# Side-chain replacements in an antibody Fv against the bacterial UPF0145 protein C8N24_6173

Target, UPF0145 protein C8N24_6173: MTHDVELPITTALELPGYVVRENLGVTFGLVVRSMGFNRNFVAGWKSLRQGEVTEFTDLLEDARRHAVDRLVANAKLLGATGIVAMRFDSSEMGNQLTEVVAYGTAVVVERADA

Starting Fv, numbered sequentially along each chain: VH: QVQLVQSGAEVKKPGSSVKVSCKASGYSITDDTISWVRQAPGQGLEWMGRIIVPDDITNYAQKFQGRVTITADKSTSTAYMELSSLRSEDTAVYYCARDGGKDRPRHALDYWGQGTTVTVSS VL: QSVLTQPPSASGTPGQRVTISCSGSSSNIGGSKVNWYQQLPGTAPKLLIYDNNKRPRGVPDRFSGSKSGTSASLAISGLQSEDEADYYCAALDRSLIAIVFGGGIKLTVL

All structures and binding effects described here are computed predictions, not experimental measurements.

## Round 1

VH p.Ile52Val + p.Asp55Asn alters CDR-H2, where Ile52 rests against Lys76 and Leu77 of a target helix and Asp55 forms a salt bridge with that lysine. The variant ranks far below the starting Fv, which remains the baseline. No reliable binding mode emerges. A shorter hydrophobic side chain and a lost charge could each loosen the hold on the helix.

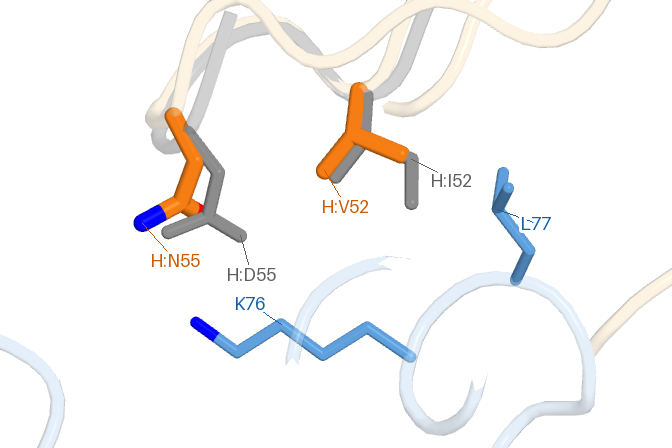
VH p.Ile52Val + p.Asp55Asn overlaid on the baseline pose, with old side chains gray, new ones orange, and target Lys76 and Leu77 blue. Throughout, dashed lines are the polar contacts of just the one model drawn; a bond that most other predictions lack is treated as absent in the text.

## Round 2

VH p.Arg50Glu + VL p.Arg94Gln replaces two arginines that hydrogen-bond to the target backbone, VH Arg50 (CDR-H2) at Leu77 and VL Arg94 (CDR-L3) at strand residue Leu24. The pair is predicted to be strongly deleterious, and the Fv cannot be placed with confidence. Glutamate cannot donate a hydrogen bond to a backbone carbonyl, which may contribute.

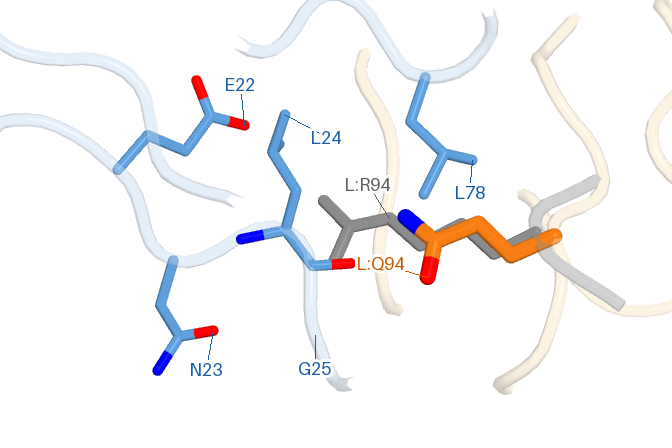
VL p.Arg94Gln overlaid on the baseline pose, near target Asn23, Leu24 and Leu78.

## Round 3

In CDR-L3, VL p.Leu92Ile + p.Arg94Tyr changes the residues that touch target Leu78 and Leu24, respectively. The modelled interface deteriorates sharply, leaving no dependable contacts to inspect. A β-branched side chain and a rigid ring may together fit poorly between the target's helix and strand.

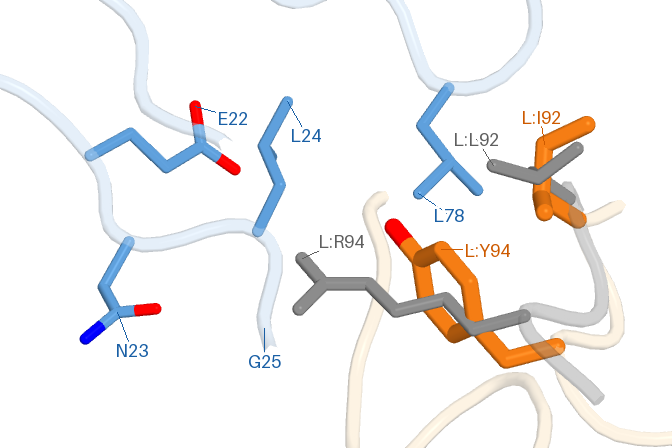
VL p.Leu92Ile + p.Arg94Tyr overlaid on the baseline pose, near target Leu24 and Leu78.

## Round 4

VH p.Asp31Asn + p.Ile57Leu combines a CDR-H1 position lacking steady contact with a CDR-H2 isoleucine lying against target Ala73, Lys76 and Leu77. The effect is predicted to be neutral, and the baseline stays. VH Leu57 keeps target Ala73 and Leu77 but loses Lys76, while VL Lys33 gains a salt bridge to target Glu22. A similarly sized aliphatic residue seems to cover the helix adequately.

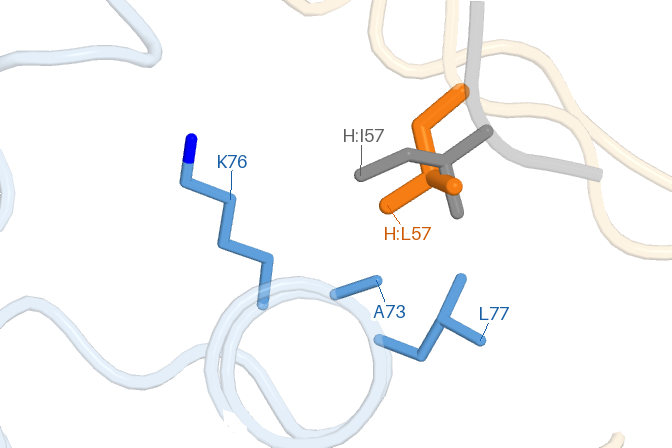
VH p.Ile57Leu with target Ala73, Lys76 and Leu77.

## Round 5

VH p.Thr30Tyr + VL p.Arg94Thr replaces a CDR-H1 threonine with no persistent target partner and the arginine bonded to target Leu24. The variant ranks about level with the baseline and is not retained. VL Thr94 touches target Leu78 instead, and VL Lys33 again pairs with target Glu22. These contacts may offset the lost hydrogen bond.

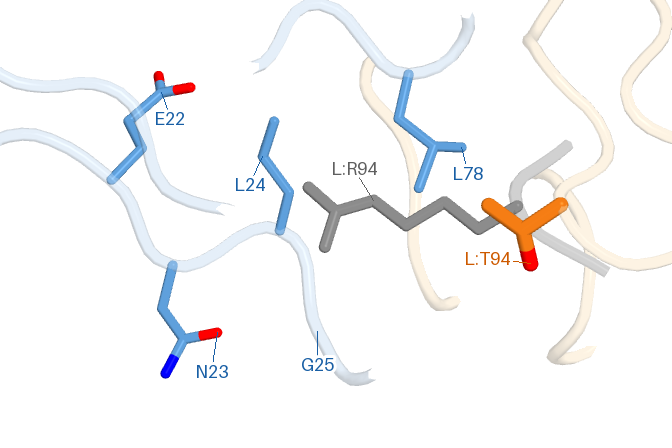
VL p.Arg94Thr with target Glu22, Leu24 and Leu78.

## Round 6

VH p.Asn59Pro + p.Arg106Thr affects two loops. VH Asn59 (CDR-H2) touches target Leu77, while VH Arg106 (CDR-H3) pairs with target Glu22 and lies against Gly79. A much weaker binder is expected, with no well-defined orientation. Proline may distort the backbone and threonine cannot keep the salt bridge, but their effects are not separated.

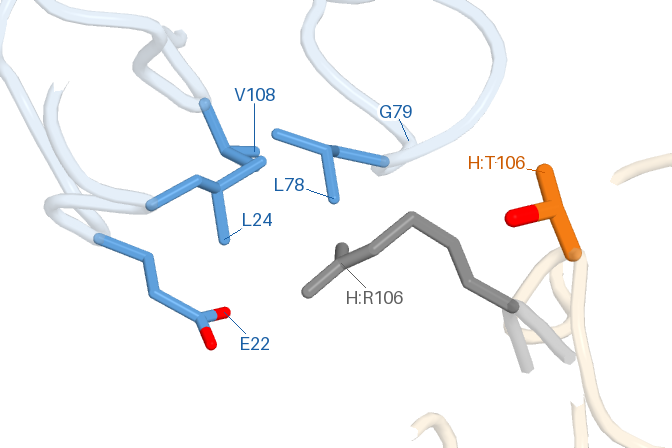
VH p.Arg106Thr overlaid on the baseline pose, near target Glu22 and Gly79.

## Round 7

VH p.Asp55Glu adds one methylene to the acidic partner of target Lys76. This single replacement ranks far lower and yields no trustworthy complex. Because the charge is preserved, geometry is the likelier cause: the site may not accommodate a longer side chain.

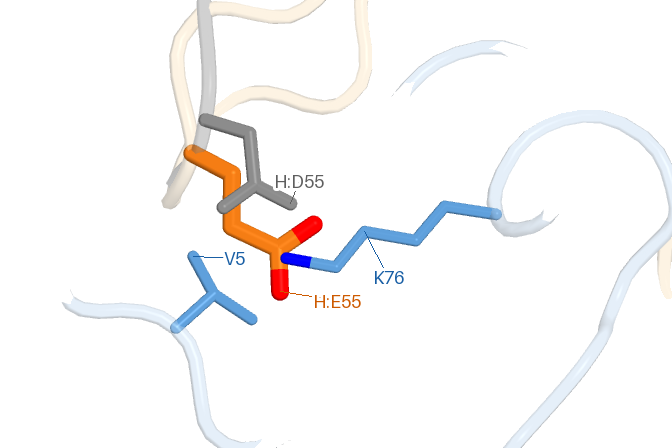
VH p.Asp55Glu with target Val5 and Lys76.

## Round 8

VH p.Asp55Phe + p.Arg106Val puts hydrophobic residues in place of the partners of target Lys76 and Glu22. The combination is predicted to be highly deleterious, and the docking becomes uncertain. Neither new side chain can form a salt bridge, and the phenyl ring may also be too large for VH position 55.

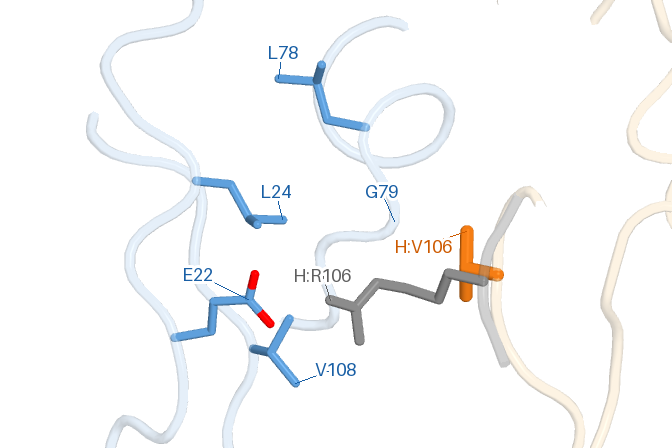
VH p.Arg106Val overlaid on the baseline pose, near target Glu22, Gly79 and Val108.

## Round 9

VH p.Pro54Lys replaces a CDR-H2 proline that makes no steady target contact. The modelled interface improves, and the variant becomes the baseline. VH Lys54 only grazes target Asp4, while VL Ile97 gains contact with target Asn74. So faint a touch hardly explains the result, although charge attraction or a less constrained loop may help.

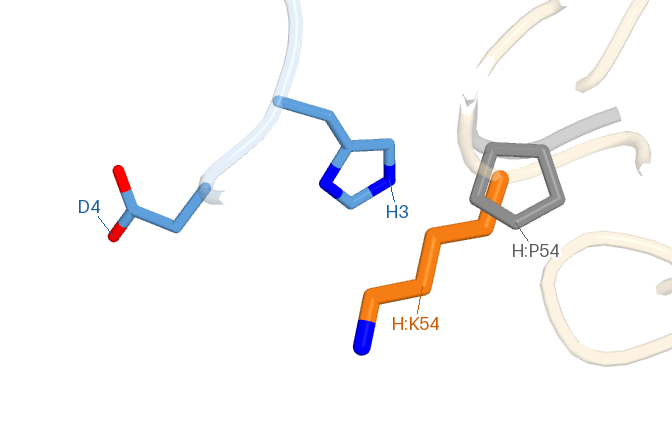
VH p.Pro54Lys with target His3 and Asp4.

## Round 10

VH p.Ile57Pro + VL p.Arg94Lys changes the isoleucine covering target Ala73, Lys76 and Leu77, and the arginine that now touches target Leu78 as well as Leu24. The variant ranks far below the baseline, without a credible binding mode. Proline may reshape CDR-H2, and lysine keeps the charge but lacks arginine's planar array of hydrogen-bond donors.

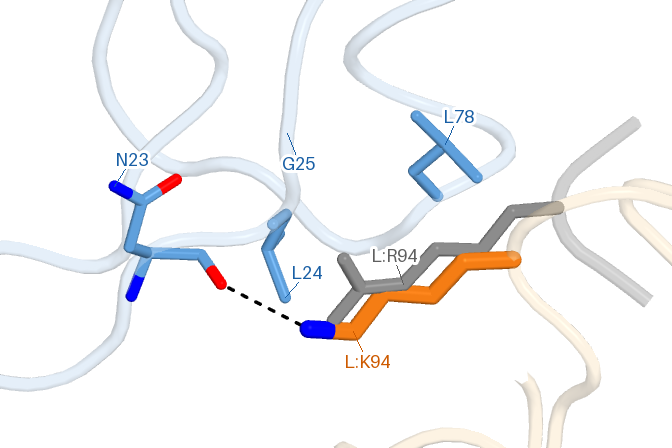
VL p.Arg94Lys with target Asn23, Leu24 and Leu78.

## Round 11

VL p.Ile97Thr alters a CDR-L3 residue nestled against target Asn74, Leu77 and Leu78. The resulting Fv is expected to be a far weaker binder, and its position on the target is unresolved. Threonine keeps the β-branch but is smaller and polar, so it probably covers the two leucines poorly.

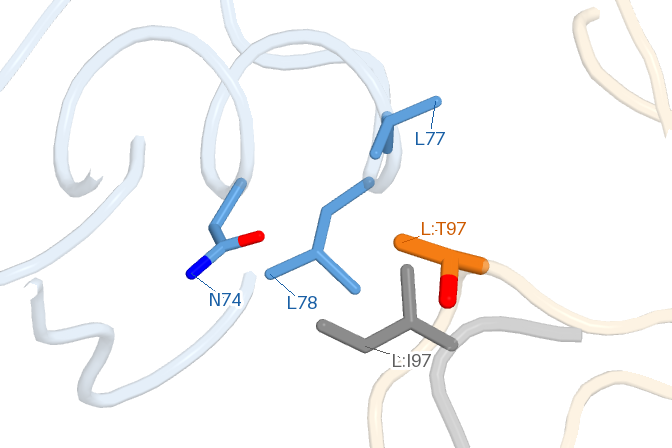
VL p.Ile97Thr overlaid on the baseline pose, near target Asn74, Leu77 and Leu78.

## Round 12

VH p.Arg106Thr + VL p.Arg94Tyr replaces the arginines that engage target Glu22 and the Leu24 backbone. The modelled interface deteriorates greatly. The Fv adopts a different pose, in which VH Thr106 merely brushes target Glu52. VL Tyr94 lies among target Leu48, Glu52, Glu55, Phe56 and Leu59, hydrogen-bonding to Glu55 and the Glu52 backbone. These contacts apparently do not compensate for leaving the original arrangement.

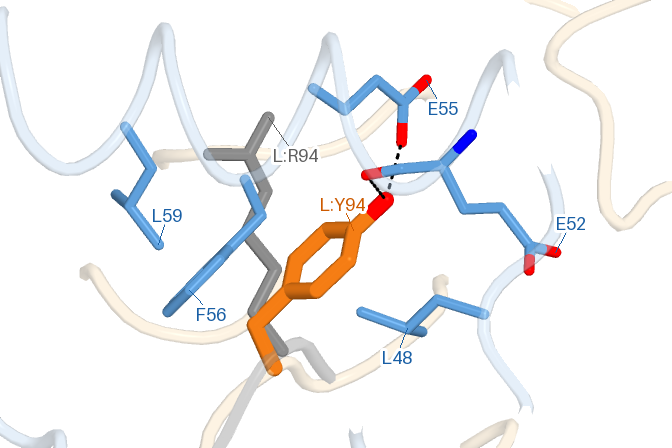
VL p.Arg94Tyr near target Glu52, Glu55 and Phe56, with the baseline Fv overlaid on the variant's pose.

## Round 13

VH p.Asp55Ser + p.Ala108Tyr replaces the salt-bridge partner of target Lys76 and a CDR-H3 alanine without steady contact. The pair is predicted to be beneficial and is carried forward. VH Ser55 only skims target Asp4 and Lys76, and VH Tyr108 finds no lasting partner. However, VH Arg104 takes over from VH Arg106 at target Glu22 and Gly79, hydrogen-bonding to the glycine backbone, and VH Arg50 settles against target Leu77. The tyrosine may reorganize CDR-H3 indirectly, though neither replacement is tested alone.

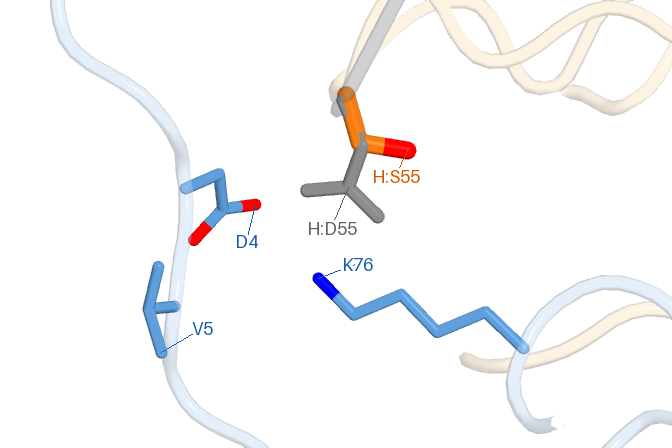
VH p.Asp55Ser with target Asp4, Val5 and Lys76.

## Round 14

VH p.Arg104Leu + p.Pro105Asp changes neighbors in CDR-H3. The arginine contacts target Glu22, Gly79, Thr81 and Val108, whereas the proline lightly touches target Lys76, Leu77 and Gly79. The variant ranks much lower and has no reliable placement. Leucine cannot reproduce the arginine's polar bonds, and removing proline may loosen the loop.

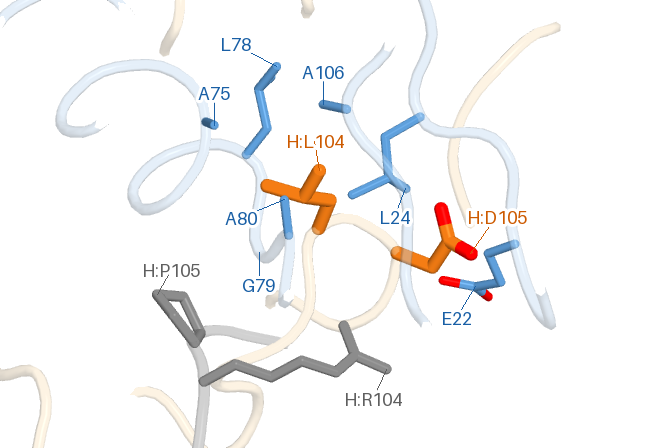
VH p.Arg104Leu + p.Pro105Asp overlaid on the baseline pose, near target Glu22, Leu78 and Gly79.

## Round 15

VH p.Arg104Thr + VL p.Arg94Glu replaces the same CDR-H3 arginine and the one now bonded to the backbone of target Asn23 and Leu24. A strongly deleterious effect is predicted, with no convincing complex. Both guanidinium groups are gone, and the added carboxylate may be repelled by target Glu22.

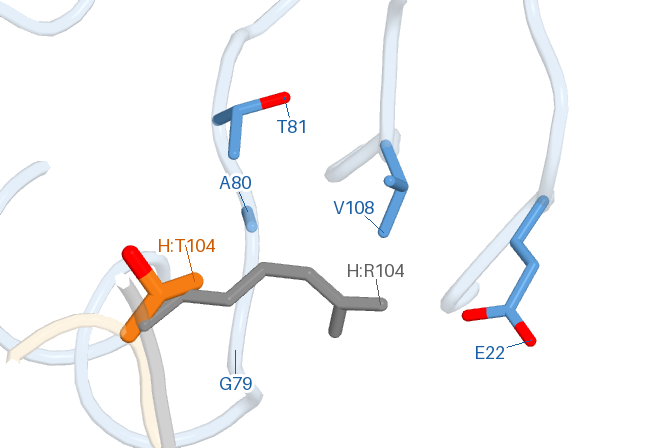
VH p.Arg104Thr overlaid on the baseline pose, near target Glu22, Gly79 and Val108.

## Round 16

VH p.Ser55Asp + VL p.Gly31Ala returns aspartate to the position where serine skims target Asp4 and Lys76, and adds a methyl group at a CDR-L1 site without steady contact. The variant ranks higher and becomes the baseline. VH Asp55 again lies against target Lys76 and forms the salt bridge, while VL Lys33 loses its bridge to target Glu22. The restored ion pair is a plausible cause, but VL Ala31, though it gains no steady contact, could act indirectly.

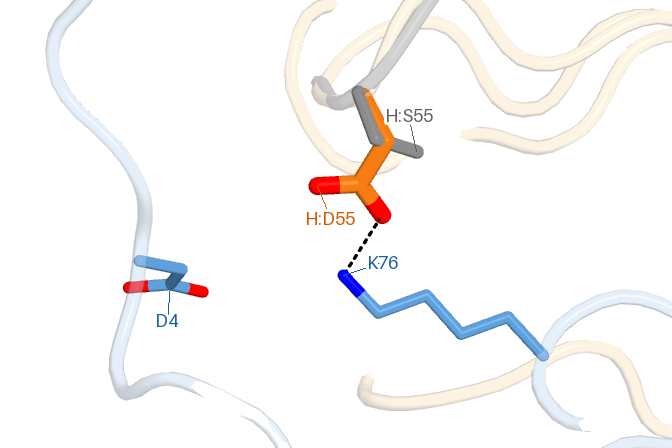
VH p.Ser55Asp with target Asp4 and Lys76.

## The final design and what the predictions favor

The best design overall comes from round 16: VH: QVQLVQSGAEVKKPGSSVKVSCKASGYSITDDTISWVRQAPGQGLEWMGRIIVKDDITNYAQKFQGRVTITADKSTSTAYMELSSLRSEDTAVYYCARDGGKDRPRHYLDYWGQGTTVTVSS VL: QSVLTQPPSASGTPGQRVTISCSGSSSNIGASKVNWYQQLPGTAPKLLIYDNNKRPRGVPDRFSGSKSGTSASLAISGLQSEDEADYYCAALDRSLIAIVFGGGIKLTVL

It differs from the start by VH p.Pro54Lys + VH p.Ala108Tyr + VL p.Gly31Ala and ranks far higher, with moderate confidence in its modelled interface.

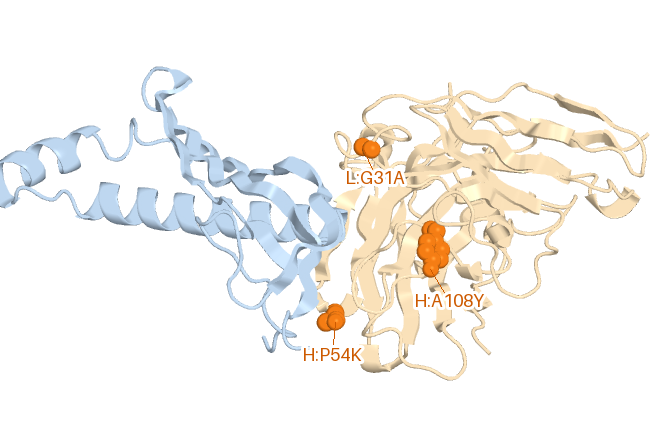
The final complex, with the target pale blue, the Fv pale orange and side chains that differ from the start as orange spheres.

The predictions favor aliphatic cover of the target helix around Leu77 and Leu78, supplied by VH Ile52, VH Ile57 (where leucine appears tolerated) and VL Ile97, with VH Asn59 alongside. Around this patch, they favor side chains that hydrogen-bond to the target backbone: VH Arg50 to Leu77, VH His107 to Leu78, VH Arg104 to Gly79, and VL Arg94 to Asn23 and Leu24. Opposite target Lys76, a short acidic residue at VH 55 appears best. Positions with little direct contact also matter, perhaps through loop shape.

The clearest replacements to avoid are glutamate at VH 55 and threonine at VL 97, each predicted to be deleterious alone. Paired replacements also argue, less directly, against proline at VH 57 or 59 and against removing the interface arginines, for which only threonine at VL 94 appears an acceptable substitute.